Biochemist: The target is a bacterial bacilliredoxin of the BrxA/BrxB family: MYPTEMTDPIRDEVRAMGMTEATTPAAVTAAVSQPGATLVFVNSICGCAAGGARPGLAKALADSPKKPRVVTVFAGVDREATAAARGQFPEYPPSSPSAALLKDGEVVWFLHRHQIEGRRPEQIAQAFQQAFAAHC

The starting binder is an antibody Fv: VH: QLQLQESGPGLVKPSETLTLTCTVSGGSVSSTYVTWVWIRQPPGKGLEWIGHIDDDGDEIYNPSLKSRVTVSVDTSKNQFSLKLNSVAATDTALYYCARSKWDKEDVKIDIWGQGTLVTVSS VL: QSALTQPASVSGSPGQSITISCTGTSSDIGVYNYVSWYQQHPGKAPELMIYKVSNRPSGVSDRFSGSKSGNTASLTISGLQAEDEADYYCSSLASNTAWVFGGGTKLTVL

Backbone model:
């Protein structure tokens, strides 16, 4: 796994944003089994997560009147939790960063890494905001 | 013993897409706590890290190349690949695949392929 | 993003010690302790000589040692031998999680 001196600041960042960090498969199952809307954010140490996906999601969460609960799994770090999360949206290829919006246990929206790369945080925030408005 | 072997075209035309494949033998491309790495070296120049993909499929790229580059894994063939779009003469280089370890005390790029020369010329 | 700074060349006589410097910033060499050194002979792939600032892989001579102070890492080669004539590259993990290489140093053994 990636060293804790690299990953600990990133865990602090997502917790400060109000995400629930799921570090075990059981924590993932518990989070996605709740009724209503849940965003599963697949976190990453990569630059497009740091410069795009996390800032974009932070803006969307701050600005949206309707928003889901957010659970996050850390790809390349919490491997079993990440695999369990991806098992909730198996129709989508693994990618990180990425996000799946679930409503009552069903995937209703997905954001692939390809849709994150090369985009500014404001553009990524708009994608999240649109998904929250449509499904929350 | 883990060994890496690059394969792909030696000559690519400008504006086309370069695709290289690295075959992993003596180990699995699905191994934990490692990343599969691409590095290049222009003729007479130094080394440039292109990017890598980890065992969870997490991709990290050199910021100067990230708009044009993709690394991927094919577990059924025990291979990983580099795709570089819109190549130019400045992409002429010796391309290496490599393995990097990311296990607690072992953060290092420790196994390298022999390299394959790619020339971008019209 | 920016390459780490190494001298273009260094030279020494057999039996002497030499040091190759590698200077970066607080965002690469200064942020973590993941500095590596590679030796590359002509026509060959790079070989890992030092990782995590000062660790030697199995099979690497104890004539090779590494250190770091602030934003500068150093490779020291003692008891120079003709076989040490090669190009040497440093690399560092940067805060954006990318690897950054130095420009390389040609070591000549006279």
């Amino acid at each position: 796994m990636y060293p804790t001196e690299m990953t600990d600041p990133i865990r602090d960042e997502v917790r400060a944003m109000g995400m629930t960090e799921a570090t075990t498969p059981a924590a993932v199952t518990a989070a996605v089994s709740q009724p209503g809307a849940t965003l599963v954010f697949v976190n990453s140490i990569c630059g497009c997560a740091a410069g795009g996906a996390r800032p974009g999601l932070a803006k969307a969460l701050a600005d949206s009147p309707k928003k889901p609960r957010v659970v996050t799994v850390f790809a390349g770090v919490d491997r079993e939790a990440t695999a369990a999360a991806r098992g909730q949206f198996p129709e989508y290829p693994p990618s990180s960063p990425s996000a799946a919006l679930l409503k009552d246990g069903e995937v209703v929206w997905f954001l692939h890494r390809h849709q994150i790369e090369g985009r500014r945080p404001e553009q990524i925030a708009q994608a999240f905001q649109q998904a929250f408005a449509a499904h929350c | 013993q883990l060994q890496l072997q690059e394969s792909g075209p030696g000559l690519v035309k400008p504006s086309e897409t370069l695709t290289l494949t690295c075959t992993v033998s003596g180990g699995s491309v699905s191994s934990t706590y490692v990343t599969w790495v691409w590095i290049r070296q222009p003729p007479g120049k130094g080394l440039e890290w292109i990017g890598h993909i980890d065992d969870d499929g997490d991709e990290i790229y050199n910021p100067s190349l990230k708009s044009r580059v993709t690394v991927s894994v094919d577990t059924s063939k025990n291979q990983f690949s580099l795709k570089l779009n819109s190549v130019a003469a400045t992409d002429t280089a010796l391309y290496y695949c490599a393995r990097s370890k990311w296990d607690k005390e072992d953060v290092k790029i420790d196994i390298w392929g022999q390299g394959t020369l790619v020339t971008v010329s019209s | 993003q920016s390459a780490l700074t190494q001298p273009a060349s260094v030279s020494g006589s057999p039996g002497q010690s030499i040091t190759i410097s590698c200077t970066g910033t607080s965002s690469d060499i200064g942020v973590y302790n993941y500095v590596s050194w590679y030796q590359q002979h002509p026509g060959k792939a790079p070989e890992l000589m030092i990782y995590k600032v000062s660790n030697r892989p199995s099979g690497v001579s104890d004539r090779f040692s590494g250190s770091k102070s602030g934003n500068t890492a150093s490779l020291t080669i003692s008891g120079l031998q003709a076989e040490d004539e090669a190009d040497y590259y440093c690399s560092s993990l940067a805060s954006n999680t990318a690897w950054v290489f130095g420009g390389g140093t040609k070591l000549t053994v006279l």

How does it sit?

Structural biologist: Every structure and binding outcome here comes from computation, not experiment. With residues numbered sequentially along each chain, VH CDR-H2 lays an acidic stretch against the target's Ser44 to Cys46 loop and its Arg79, Arg86 and Arg113. VH Trp102 in CDR-H3 covers the target's N-terminal segment, together with VL CDR-L1 and CDR-L3.

Biochemist: What does VL Thr97Asp do in the first round?

Structural biologist: It is expected to reduce affinity. This CDR-L3 threonine rests against target Met6, and a charge beside that nonpolar side chain may be costly. The variant cannot be placed reliably, so that is only an inference. The start remains the reference, meaning the best design so far.

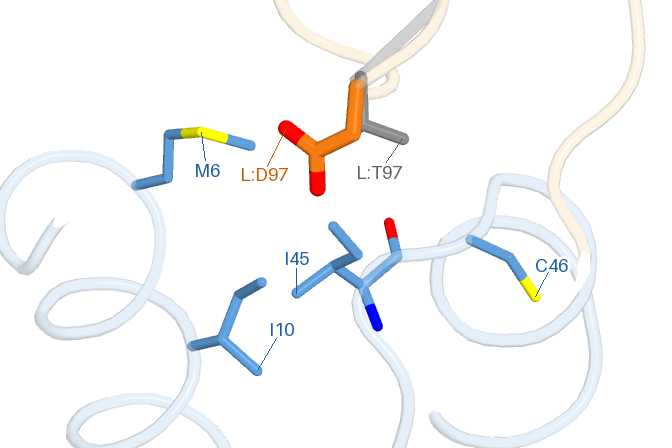
VL Thr97Asp overlaid on the reference pose near target Met6 and Ile45, with the old side chain gray, the new one orange and target residues blue. These views use one predicted model apiece and draw its polar contacts as dashes; the text follows the consensus of the predictions, so the two can differ.

Biochemist: And VL Tyr32Ile with VL Thr97Tyr?

Structural biologist: By the model, that pair is less likely to bind. VL Tyr32, in CDR-L1, lies against target Glu5 and Met6, so both replacements alter neighbours of Met6. With no dependable structure, I cannot blame either one.

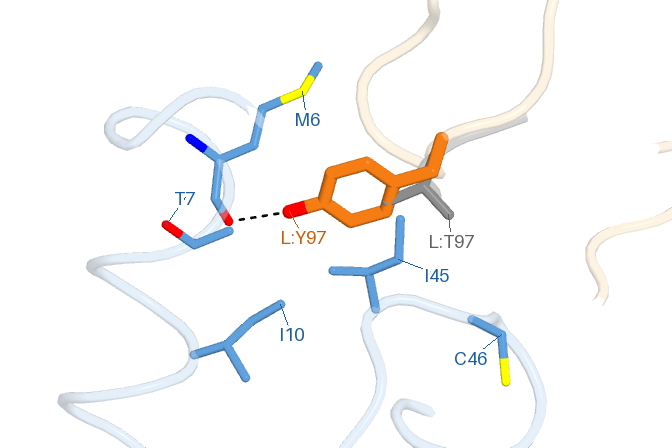
VL Thr97Tyr beside target Met6, Ile10 and Ile45.

Biochemist: What about VL Tyr32Val alone?

Structural biologist: Affinity is expected to fall. The new contacts are uncertain, but valine is probably too short to cover target Glu5 and Met6 as the ring does.

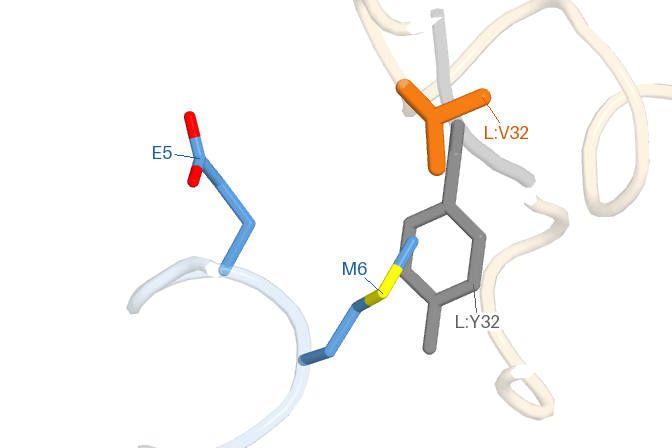
VL Tyr32Val with target Glu5 and Met6.

Biochemist: In CDR-H2, how do VH Asp58Asn and Ile60Asp fare?

Structural biologist: Together they are expected to enhance affinity greatly, and the variant becomes the reference. VH Asp58 hydrogen-bonds to target Ser44 and Ser96. Asparagine keeps the Ser44 bond, nestles against Ile45 and Ala75, and bonds to the Ala75 backbone, plausibly because its amide can donate a hydrogen. VH Ile60 touches target Ile45 and Cys46, whereas aspartate keeps Cys46 and bonds to the Gly47 backbone. VH Asp56 also gains contacts, including a salt bridge to target Arg86. Better polar pairing may explain the gain, but the replacements share the credit.

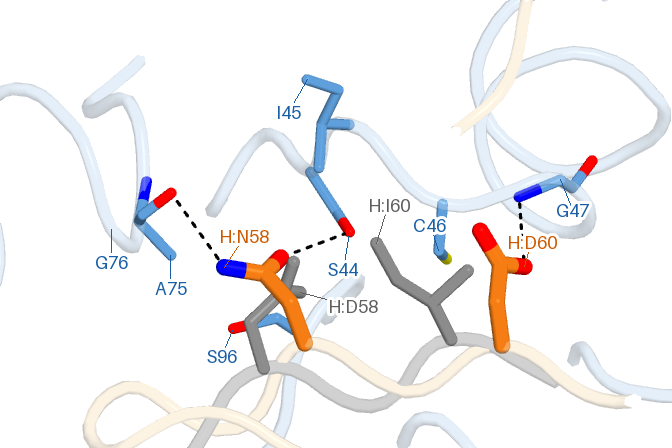
VH Asp58Asn and Ile60Asp among target Ser44, Cys46, Gly47 and Ala75.

Biochemist: On that reference, what of VH Asp56Tyr plus VL Tyr32Asp?

Structural biologist: The model makes binding far less likely. VH Asp56 fits against target Ala75 and Gly76 and pairs with Arg86, and tyrosine lacks its charge. The VL replacement puts an acid where the ring meets target Glu5, inviting repulsion. Either could hurt, and no trustworthy pose settles it.

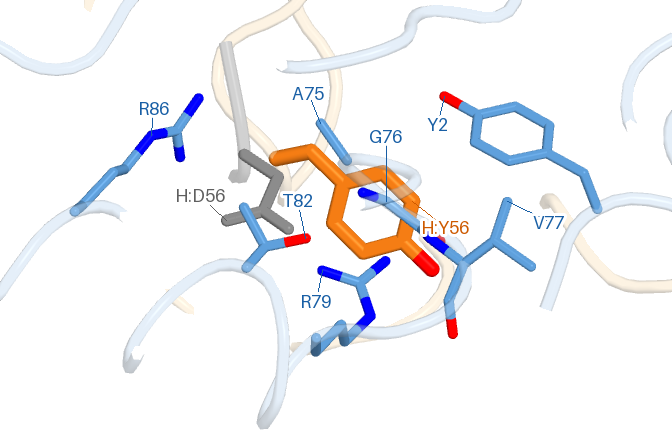
VH Asp56Tyr overlaid on the reference pose near target Ala75, Gly76 and Arg86.

Biochemist: Suppose the round combines VH Gly57Tyr and Asp60Tyr.

Structural biologist: That is expected to reduce affinity. VH Gly57 only grazes target Ser96, while tyrosine reaches Pro94 and Ser95. VH Tyr60 lies on target Ile45 and Cys46 without the Gly47 bond, and backbone bonds to target Arg113 and Met1 disappear elsewhere. The added packing apparently does not repay those losses.

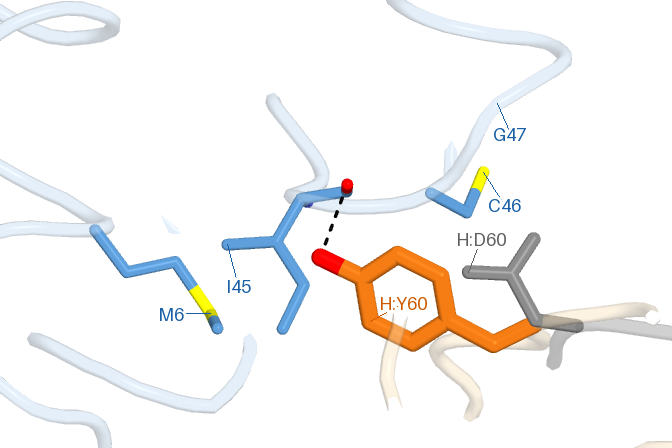
VH Asp60Tyr beside target Ile45, Cys46 and Gly47.

Biochemist: And VH Asp60Leu with VH Asp103Glu?

Structural biologist: This variant is less likely to bind, by the model. Leucine touches target Ile45 and Cys46, but its side chain cannot bond to Gly47, and the same backbone bonds to Arg113 and Met1 go. In CDR-H3, either acid at VH 103 hardly reaches target Met1. I suspect the leucine, though this round does not isolate it.

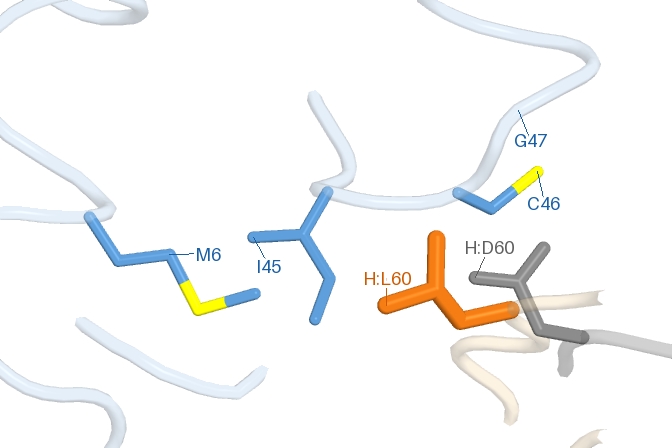
VH Asp60Leu near target Met6, Ile45, Cys46 and Gly47.

Biochemist: What happens with VH Thr35Arg and Asp55Leu?

Structural biologist: A large reduction in affinity is expected. Leucine cannot keep the salt bridge from VH Asp55 to target Arg79. VH Thr35, in CDR-H1, just brushes target Tyr2, and arginine may crowd that spot. Both ideas are tentative, since the variant's placement is unresolved.

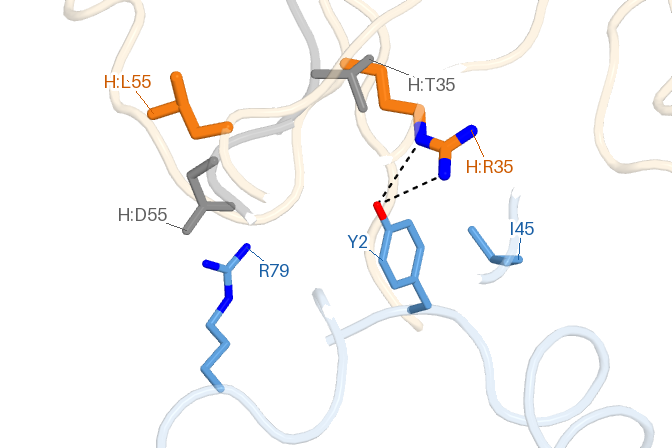
VH Thr35Arg and Asp55Leu with target Tyr2, Ile45 and Arg79.

Biochemist: How about VH Asn58Pro?

Structural biologist: Binding becomes less likely in the model. Proline contacts target Tyr2 and Ile45 but gives up asparagine's bonds to Ser44 and Ala75. Its rigid ring seems to rearrange the loop too: the salt bridge with target Arg79 passes from VH Asp55 to VH Asp54.

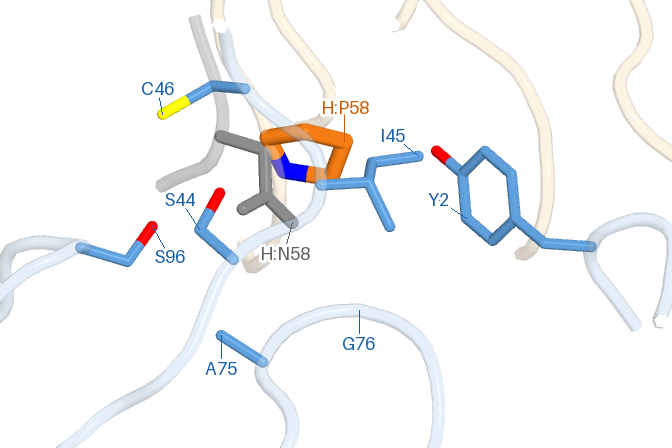
VH Asn58Pro among target Tyr2, Ser44, Ile45 and Ala75.

Biochemist: And VH Asn58Tyr?

Structural biologist: It is expected to reduce affinity sharply. No reliable arrangement emerges, but the space where asparagine links target Ser44 and Ala75 probably cannot hold a large ring.

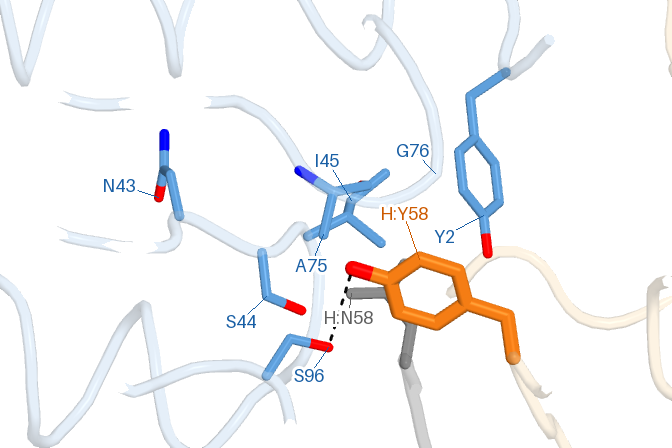
VH Asn58Tyr near target Ser44, Ile45 and Ala75.

Biochemist: What does VH Asp60Leu do by itself?

Structural biologist: It lowers the expected affinity. Contact with target Cys46 survives, but the Gly47 bond goes, and VL Thr97 parts from target Ile45. So leucine is unfavourable even without the VH 103 replacement, suggesting that this target loop prefers a hydrogen-bond acceptor to a greasy cover.

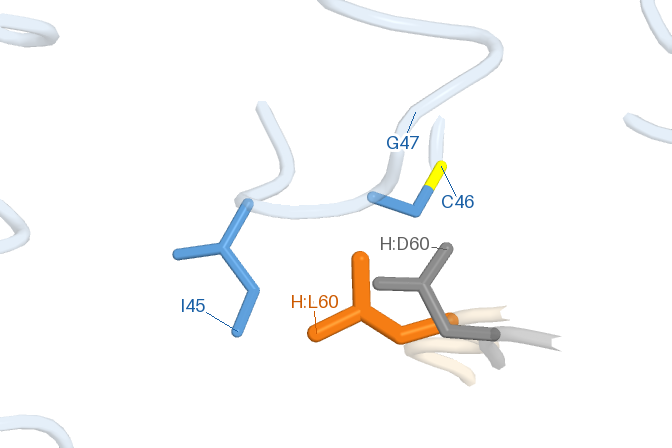
VH Asp60Leu against target Ile45, Cys46 and Gly47.

Biochemist: In CDR-L3, what about VL Leu93Val?

Structural biologist: The model finds it more likely to bind, so valine joins the reference. Leucine has no consistent target contact by this stage, valine only skims target Met6, and VH Asn58 loses its packing with target Ile45. These contacts do not explain the gain.

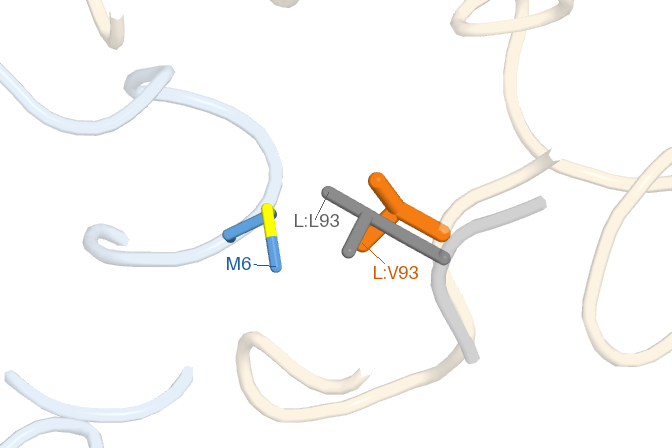
VL Leu93Val beside target Met6.

Biochemist: And VL Tyr34Ile with VL Asn96Tyr?

Structural biologist: They are expected to reduce affinity. VL Tyr34 rests on target Pro3 and Glu5 and hydrogen-bonds to Glu5, while isoleucine meets Met6 instead. At VL 96, contact shifts from target Cys46 and Gly47 to Gly47 and Ala50. The lost hydrogen bond may matter, but the effects cannot be separated.

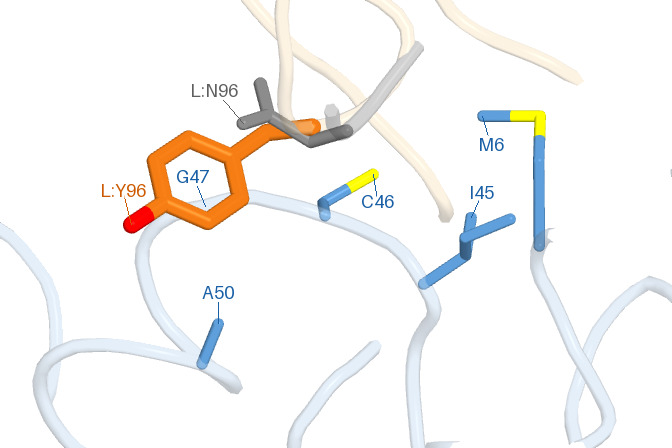
VL Asn96Tyr with target Cys46, Gly47 and Ala50.

Biochemist: What comes of VH Gly57Gln and Glu59Ile?

Structural biologist: The pair is expected to enhance affinity, and both enter the reference. Glutamine reaches target Pro94 and Ser95, which glycine cannot. VH Glu59 forms a salt bridge with target Arg113 but sits near the like charge of Glu117. Isoleucine gives up the bridge, still lies against Arg113 and bonds to it through the backbone. Relieved repulsion and added packing could both help, although tyrosine at VH 57 makes similar contacts in a losing pair, so that packing guarantees nothing.

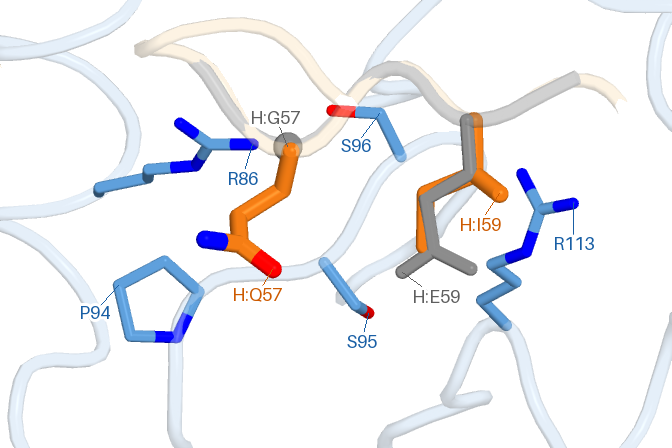
VH Gly57Gln and Glu59Ile near target Pro94, Ser95 and Arg113.

Biochemist: How does VH Lys104Arg compare?

Structural biologist: Expected affinity is about unchanged, and the reference keeps lysine. Either residue at this CDR-H3 position bonds backbone to backbone with target Met1, which presumably makes the swap unimportant.

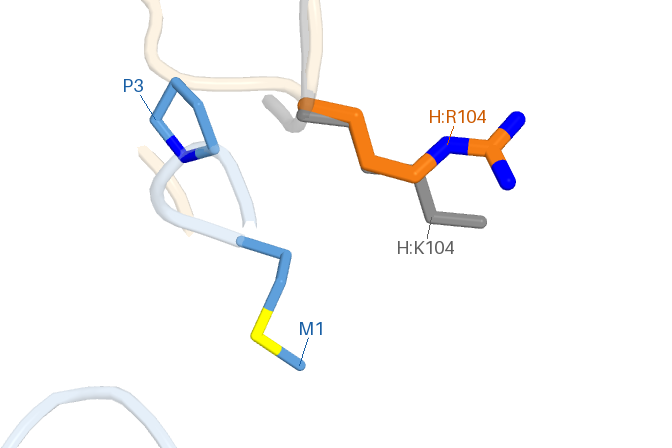
VH Lys104Arg beside target Met1 and Pro3.

Biochemist: And VH Asp56Thr with VL Tyr34Leu?

Structural biologist: By the model, they make the design far less likely to bind. Threonine preserves aspartate's packing and hydrogen bonds but not its salt bridge to target Arg86. Leucine touches target Pro3 and Met6, losing tyrosine's contact and bond with Glu5. VL Asn96 also leaves target Cys46. The polar losses are plausible causes, though neither is isolated.

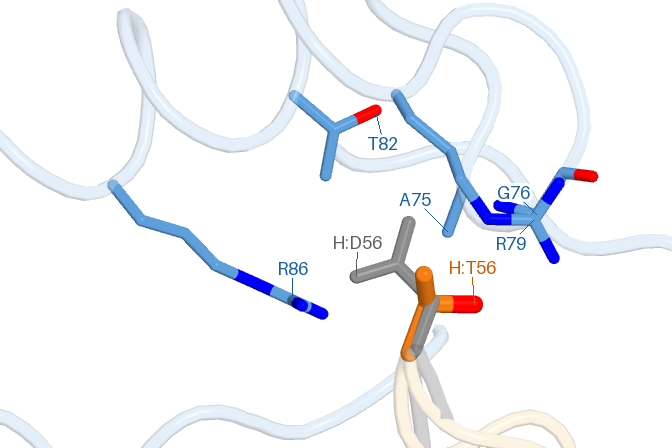
VH Asp56Thr among target Ala75, Gly76 and Arg86.

Biochemist: Which design comes out best overall?

Structural biologist: The one carrying VH Gly57Gln, Asp58Asn, Glu59Ile and Ile60Asp with VL Leu93Val. Its interface is confidently predicted, and the model rates it far more likely to bind than the start: VH: QLQLQESGPGLVKPSETLTLTCTVSGGSVSSTYVTWVWIRQPPGKGLEWIGHIDDDQNIDYNPSLKSRVTVSVDTSKNQFSLKLNSVAATDTALYYCARSKWDKEDVKIDIWGQGTLVTVSS VL: QSALTQPASVSGSPGQSITISCTGTSSDIGVYNYVSWYQQHPGKAPELMIYKVSNRPSGVSDRFSGSKSGNTASLTISGLQAEDEADYYCSSVASNTAWVFGGGTKLTVL

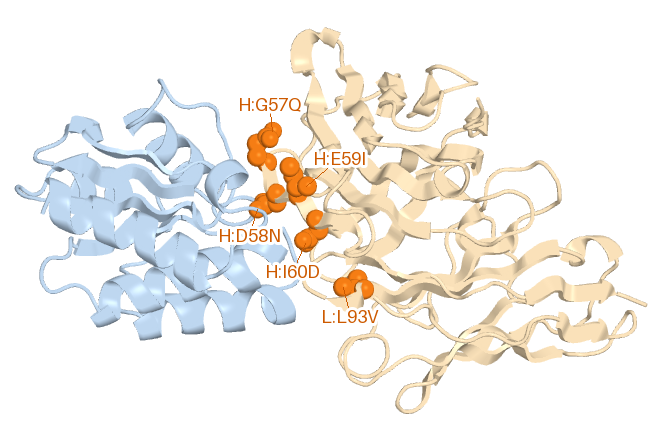
The whole complex, with the target pale blue, the binder pale orange and side chains that differ from the start as orange spheres.

Biochemist: So what does this target want from a binder?

Structural biologist: The predictions favor a CDR-H2 with well-placed polar groups. That means acids at VH 55 and 56 for target Arg79 and Arg86, a compact amide at VH 58 for Ser44 and Ala75, and aspartate at VH 60 for the Gly47 backbone. They also favor, as a pair, glutamine at VH 57 and uncharged isoleucine at VH 59, facing target Pro94, Ser95 and Arg113.

Over the target's N-terminal segment, the preferred design keeps aromatic rings: VL Tyr32, VL Tyr34 and VH Trp102, although the tryptophan is never varied. In CDR-L3 it has the modestly sized VL Val93, Asn96 and Thr97.

The predictions argue against proline or a large ring at VH 58, hydrophobic side chains at VH 60, an acid at VL 97, and trimming the CDR-L1 tyrosines. They also disfavor removing the acids at VH 55 and 56, though the evidence there, as for VL Tyr34, comes only from paired replacements.